Biochemist: The target is the bacterial CRISPR-associated endoribonuclease Cas2: MDTEKYKMGWLIVAFDLPVLTPAQRKAATDFRKYLLDDGYLMVQFSVYARPCVSFARQETHIERLKKAIPPEGSIRAIFVTRAQWERSFVMTGSPAAPTNPEEIPEQMQFW

The starting design is a 72-residue minibinder: SNLTDEEIDMLRTLLRFLIGAVKDIEDKIQDLKDNGDPGDEEVIDMIAYYTQMKEDLEDKIREIIDTLEAAQ

The predicted pose of the binder on its target:
Amino acid sequence: MDTEKYKMGWLIVAFDLPVLTPAQRKAATDFRKYLLDDGYLMVQFSVYARPCVSFARQETHIERLKKAIPPEGSIRAIFVTRAQWERSFVMTGSPAAPTNPEEIPEQMQFW
Amino acid sequence: SNLTDEEIDMLRTLLRFLIGAVKDIEDKIQDLKDNGDPGDEEVIDMIAYYTQMKEDLEDKIREIIDTLEAAQ
Repeated sequence: MDTEKYKMGWLIVAFDLPVLTPAQRKAATDFRKYLLDDGYLMVQFSVYARPCVSFARQETHIERLKKAIPPEGSIRAIFVTRAQWERSFVMTGSPAAPTNPEEIPEQMQFW
Repeated sequence: SNLTDEEIDMLRTLLRFLIGAVKDIEDKIQDLKDNGDPGDEEVIDMIAYYTQMKEDLEDKIREIIDTLEAAQ
């Protein structure tokens, strides 16, 4: 195993799934549960991310993802290095959301 | 613990996003309650859809917190 396999990054998944009918909502729910079960976590409503140990390792995750895609949706996946992720920007139409533990909802306060 | 410092930092980043995502979902549920017809089956179904999404994320948040706590 070479040293490239220890350099972590993120596999970012952005999707567009219809949710107008009960069947579409069930398919979207099943897909979101698949993402959570496979180590992805929600960044925004249609954007999930998971740790990925290297660029080469993403193929395994992509192959499973292809099998989970609902028939009516589209999905984009991109690997970014940890450094690229850390340089990303968070921008809102209001004062920036706090990033420290006292901002955690009461039922989830741990810090 | 078997977690590296890098893995811990990534989990903390994900936790922050998940907490924000739960707030966004709560806001969506409240909007549906405030502006929707409570007898409309589509409104009821959309509330249930977002409620399930929230619960799934809350379960993951608890799992991550437990993992980070064990790493200390």

How does it sit on the target?

Structural biologist: Two helices form the interface. Helix 1 lays Met10, Leu14, Phe17 and Leu18 across a largely hydrophobic surface that includes target Trp10, Leu41 and Val43. Helix 2 follows the target helix bearing Arg25, Arg32, Lys33 and Leu36. All structures and binding changes here are computed, not measured.

Biochemist: With that design as the template, meaning the best so far, what does p.Asp9Val do?

Structural biologist: It is predicted to be tolerated, and the template stays. Binder Asp9, on helix 1, forms a salt bridge with target Arg82, whereas valine makes no lasting contact. That bridge appears dispensable.

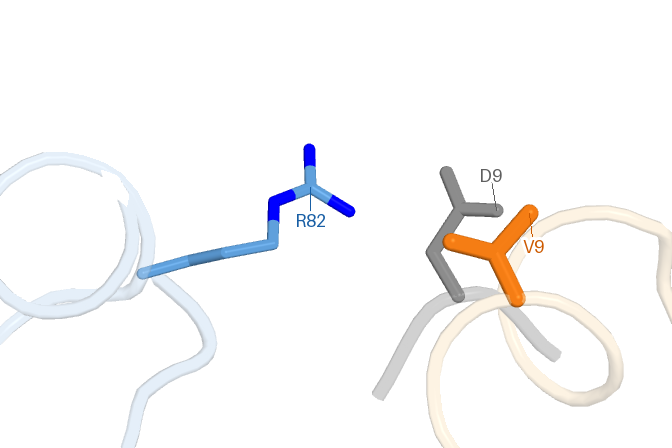
Binder p.Asp9Val beside target Arg82, with the old side chain gray, the new one orange and target residues blue. These views use one predicted model apiece and draw its polar contacts as dashes; the text counts only contacts that most of the models share.

Biochemist: And p.Asp9Glu, which keeps the charge?

Structural biologist: This mutant comes out level in the prediction and is not adopted. The longer acid only grazes target Arg82, again suggesting that little depends on a bridge from this position.

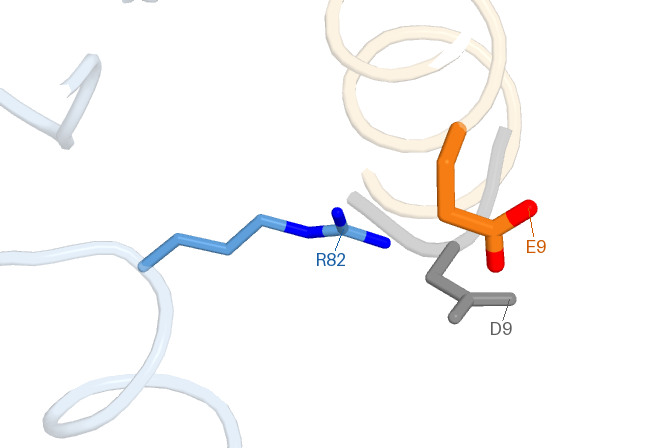
Binder p.Asp9Glu beside target Arg82.

Biochemist: What about p.Met10Ile with p.Leu57Trp?

Structural biologist: The pair is predicted to be damaging, so both are dropped. In the template, Met10 on helix 1 rests against target Met8, Trp10 and Pro51, while Leu57 on helix 2 meets target Leu36 and Met42. The mutant cannot be placed reliably. Branched isoleucine or bulky tryptophan might fit poorly, but their effects cannot be separated.

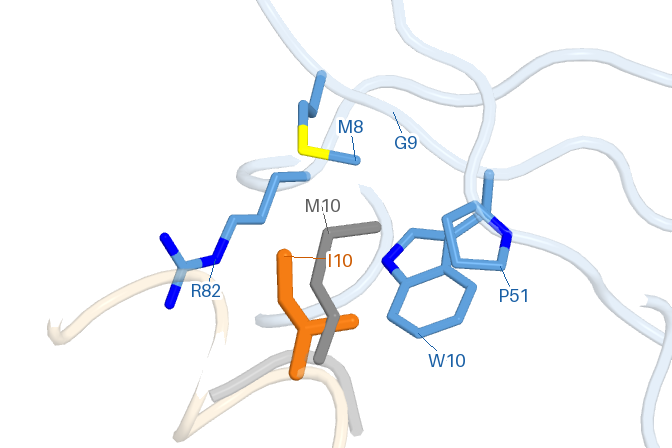
Binder p.Met10Ile, overlaid on the template's pose, near target Met8, Trp10 and Pro51.

Biochemist: How does p.Ile25Val fare?

Structural biologist: It comes out ahead in the prediction and becomes the template. Binder Ile25, on helix 1, leans on target Phe45; valine, one carbon smaller, just brushes that ring and target Met42. The binder shifts, its Asp45 settling against target Arg25 and its Leu18 leaving target Met42. The smaller side chain may allow better overall seating, though the local contacts alone do not explain the gain.

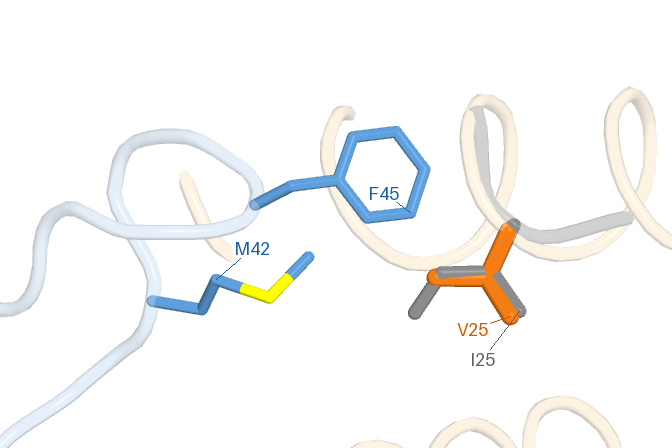
Binder p.Ile25Val near target Met42 and Phe45, with the old binder superimposed on the new pose.

Biochemist: What happens with p.Leu57Ser?

Structural biologist: The edit is predicted to stabilize the complex and is carried forward. Serine gives up leucine's packing against target Leu36 and Met42, keeping only a glancing touch on the latter. Elsewhere, binder Met10, Leu14 and Leu18 gain contact with target Gly9, Ala49 and Met42, respectively, while binder Asp45 loses its packing against target Arg25. The benefit may therefore be indirect, through a closer fit of helix 1.

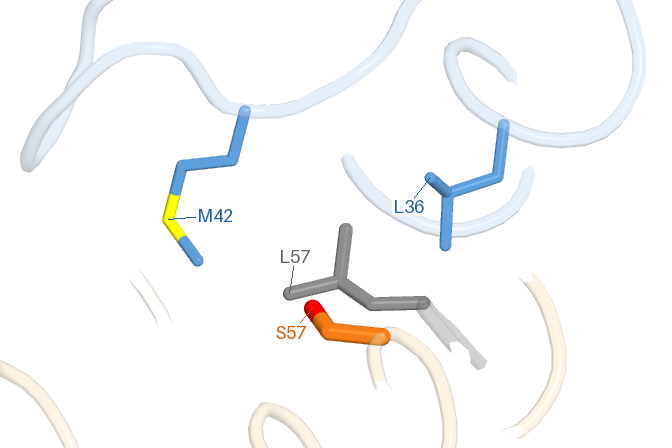
Binder p.Leu57Ser with target Leu36 and Met42.

Biochemist: And p.Glu42Gly together with p.Lys60Val?

Structural biologist: That mutant is a far poorer predicted binder, and the template stands. On helix 2, binder Glu42 pairs with target Arg25, while binder Lys60 hydrogen-bonds to the backbone of target Leu36 and lies against that residue and target Leu41. No dependable pose emerges for the mutant. Neither new side chain can make those polar interactions, and glycine can loosen a helix, so either edit could be responsible.

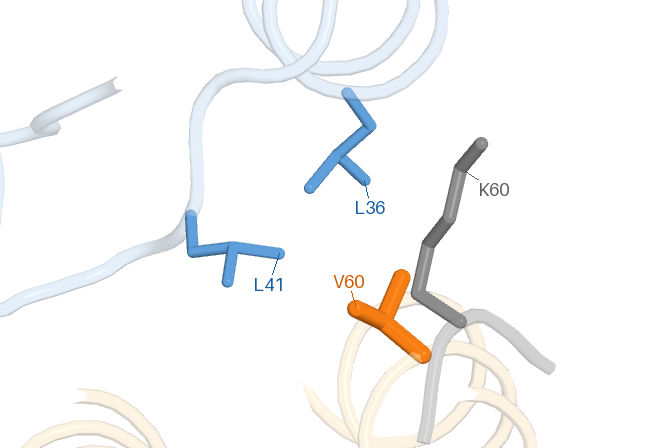
Binder p.Lys60Val with target Leu36 and Leu41.

Biochemist: What does p.Gln52Glu do?

Structural biologist: It is computed to be favorable and joins the template. Binder Gln52, on helix 2, already touches target Lys33; glutamate keeps that contact and adds a salt bridge. Target Arg32 also trades a hydrogen bond with binder Tyr49 for a salt bridge with binder Asp56. An acid of nearly the same shape plausibly suits this basic stretch of the target.

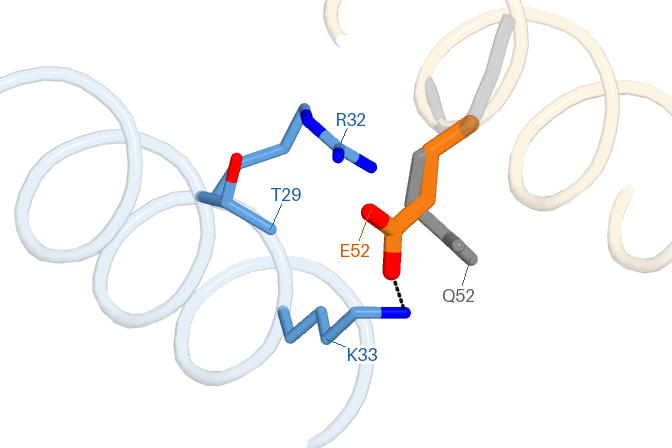
Binder p.Gln52Glu near target Thr29, Arg32 and Lys33.

Biochemist: What about an acid next door, p.Met53Asp?

Structural biologist: It is predicted to destabilize the complex severely and is discarded. Binder Met53 nestles among target Arg32, Met42 and Phe45, and with aspartate the binder's placement becomes uncertain. A short, charged side chain probably pays heavily for shedding water in this largely greasy spot, even with an arginine nearby.

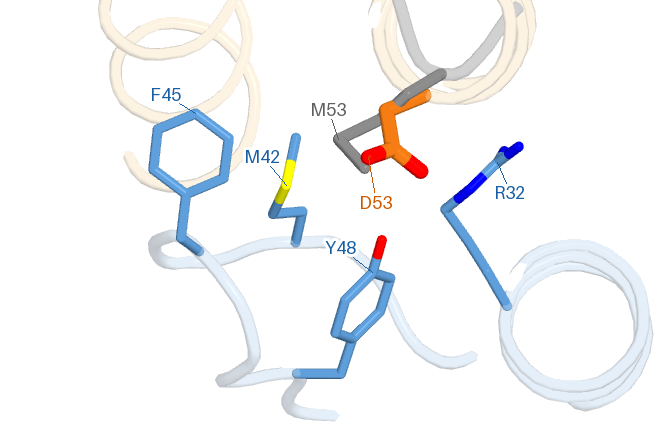
Binder p.Met53Asp, overlaid on the template's pose, among target Arg32, Met42, Phe45 and Tyr48.

Biochemist: How do p.Phe17Leu and p.Leu18Gly do together?

Structural biologist: They come out far ahead in the prediction, and both enter the template. Binder Leu17 keeps phenylalanine's contacts with target Val43 and Trp85, while Gly18 scarcely reaches target Leu41 and Met42, where leucine packs. Further along helix 1, Ala21, Val25 and Lys28 gain packing against target Val43, Met42 and Phe45, respectively. Some contacts go, including binder Leu14 with target Pro51 and the bridge from binder Asp56 to target Arg32. Less bulk may let the helix lie closer, but this mutant cannot assign the credit to either edit.

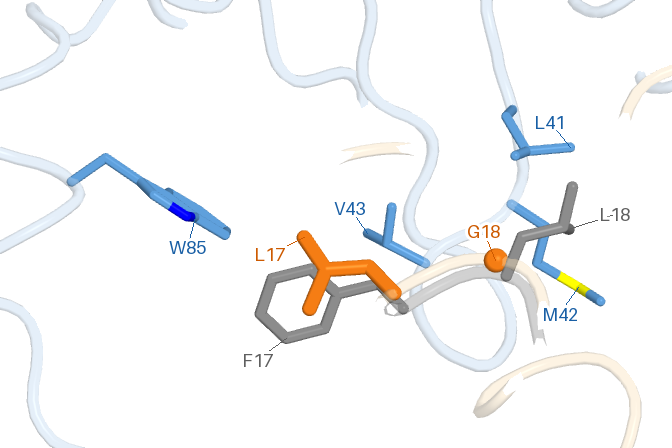
Binder p.Phe17Leu and p.Leu18Gly with target Leu41, Met42, Val43 and Trp85.

Biochemist: Back on helix 2, what about p.Ser57Phe?

Structural biologist: It is computed to be neutral, so serine stays. Where serine hardly touches anything, the ring reaches target Arg32, Leu36, Met42 and Tyr48. Other contacts come and go, with binder Leu14, Ala21 and Val25 each losing a partner, so gains and losses may cancel. Evidently this position does not simply demand a small residue.

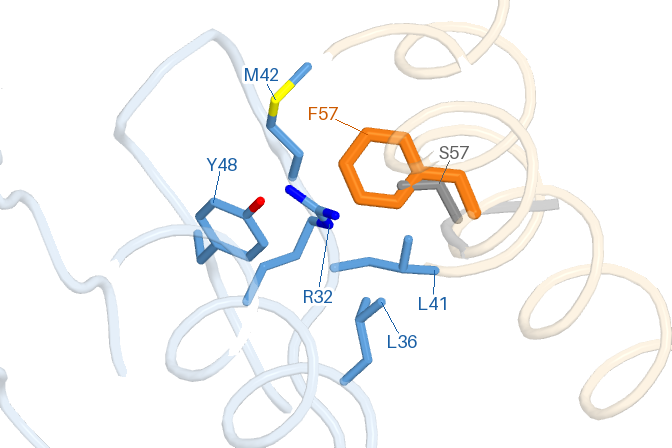
Binder p.Ser57Phe among target Arg32, Leu36, Met42 and Tyr48.

Biochemist: And p.Leu17Phe combined with p.Glu42Asp?

Structural biologist: The combination is predicted to be tolerated, leaving the template unchanged. Phenylalanine meets target Val43 and Trp85 just as leucine does, and the shorter Asp42 loses the bridge to target Arg25. This hints that Gly18 matters more than Leu17 in their joint gain, although the accompanying edit prevents a clean comparison.

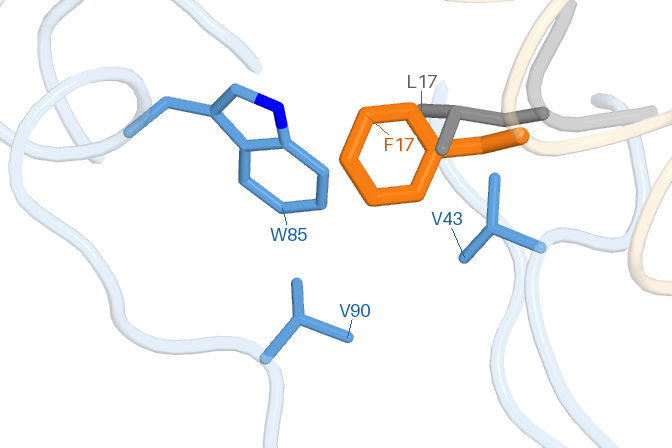
Binder p.Leu17Phe near target Val43, Trp85 and Val90.

Biochemist: What comes of p.Glu7Tyr?

Structural biologist: Predicted binding is about the same, and Glu7 is retained. Near the start of helix 1, tyrosine keeps the contact with target Met8 and adds target Pro51, while binder Leu3 also reaches that methionine. Extra contact at this edge seems to buy little.

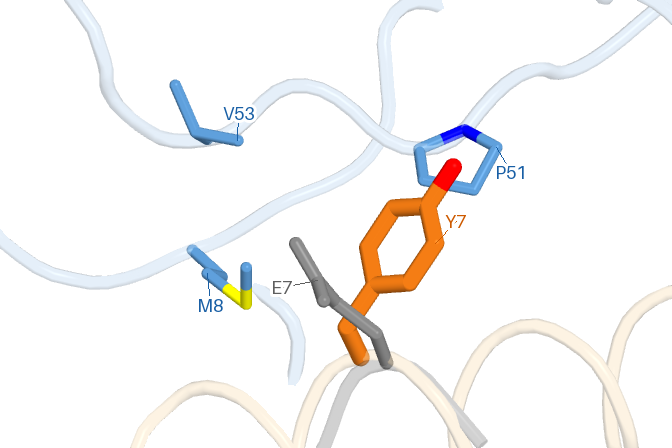
Binder p.Glu7Tyr near target Met8, Pro51 and Val53.

Biochemist: How about p.Leu14Ile?

Structural biologist: The mutant ties with the template in the prediction, so leucine remains. Both isomers sit against target Trp10, Leu41 and Ala49, suggesting that this hydrophobic patch on the target's strands accepts either branching pattern.

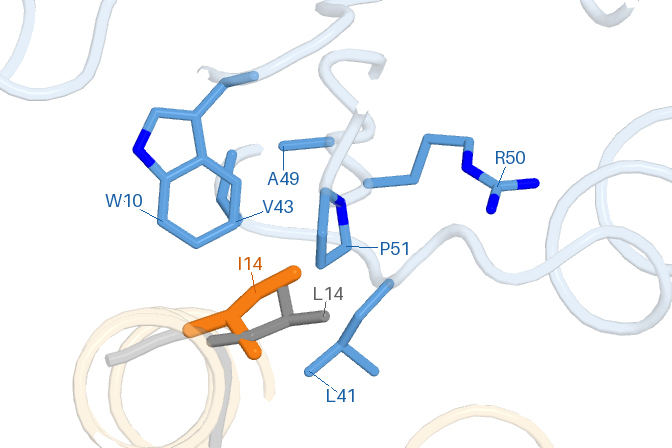
Binder p.Leu14Ile with target Trp10, Leu41 and Ala49.

Biochemist: What is the effect of p.Lys60Glu?

Structural biologist: It is computed to be strongly unfavorable and is not kept. Binder Lys60 donates a hydrogen bond to the backbone of target Leu36 and runs alongside target Leu36, Gly39 and Leu41. The mutant has no trustworthy pose. Glutamate's carboxylate cannot donate to a backbone carbonyl, and neither can a valine side chain, so losing that bond could explain both mutants at this position.

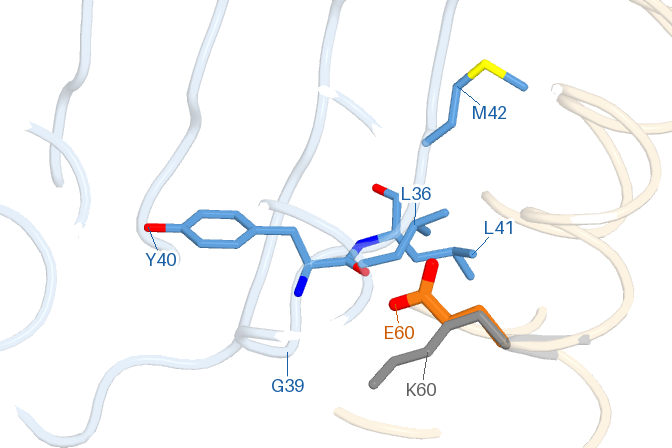
Binder p.Lys60Glu, overlaid on the template's pose, near target Leu36, Gly39 and Leu41.

Biochemist: And p.Met53Gln?

Structural biologist: Glutamine is predicted to be tolerated, though the template keeps methionine. It holds on to target Arg32 and Met42 while losing target Phe45. Set beside aspartate, this suggests that the site accepts some polarity if the side chain is long and uncharged.

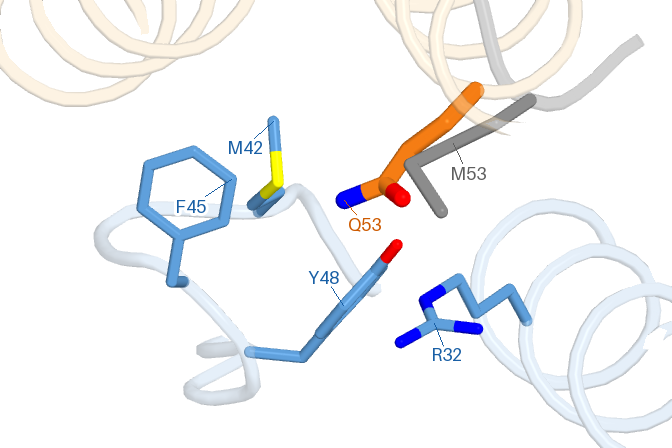
Binder p.Met53Gln among target Arg32, Met42, Phe45 and Tyr48.

Biochemist: What does p.Tyr49Lys do?

Structural biologist: It comes out behind in the prediction, so tyrosine stays. Binder Tyr49, on helix 2, covers target Val19, Arg25 and Ala28, whereas lysine merely skims target Arg32. Binder Glu42 and Met46 also lose their hold on target Arg25, as does binder Met53 on target Met42. The ring probably supports this part of the interface, and a positive charge may be unwelcome between arginines.

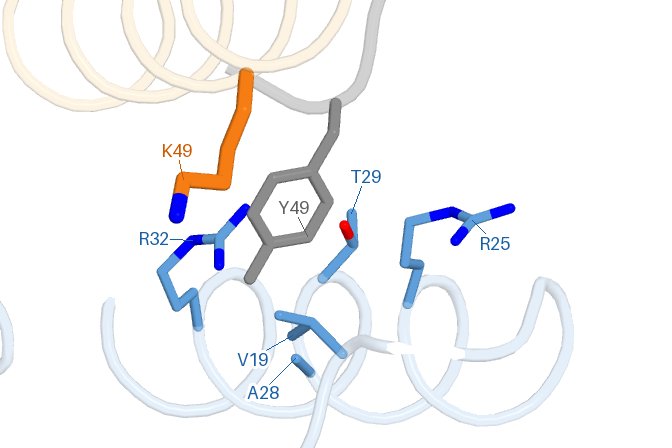
Binder p.Tyr49Lys near target Val19, Arg25, Ala28 and Arg32.

Biochemist: Which design is best overall?

Structural biologist: The template carrying p.Phe17Leu, p.Leu18Gly, p.Ile25Val, p.Gln52Glu and p.Leu57Ser. It is a far better predicted binder than the start, with a confidently modelled interface.

Its sequence is: SNLTDEEIDMLRTLLRLGIGAVKDVEDKIQDLKDNGDPGDEEVIDMIAYYTEMKEDSEDKIREIIDTLEAAQ

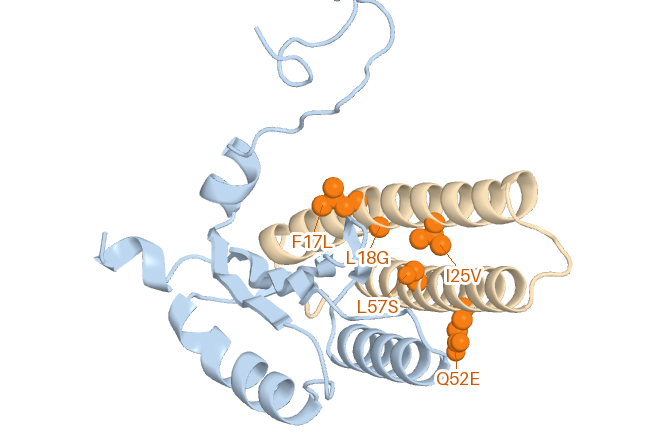
The whole final complex, with the target pale blue, the binder pale orange and side chains that differ from the start as orange spheres.

Biochemist: So what does this target want from a binder?

Structural biologist: On helix 1, the predictions favor hydrophobic side chains at positions 10, 14 and 17, covering target Trp10, Leu41, Val43 and Trp85. Leucine or isoleucine serves at 14, and apparently leucine or phenylalanine at 17. Beyond these, they favor a run of small residues, Gly18, Ala21 and Val25, over target Met42 and its neighbors.

On helix 2, they favor an aromatic Tyr49, an acid at 52 facing target Lys33, a long uncharged side chain at 53, and Lys60 donating its hydrogen bond to the backbone of target Leu36. At 57, serine outdoes leucine and phenylalanine roughly matches serine. The edits at binder positions 7 and 9 make little difference.

The things to avoid are lysine at 49, aspartate at 53 and loss of Lys60, along with the combination of Ile10 and Trp57. Adding contacts does not by itself improve predicted binding; how the helices settle as a whole seems to count for more.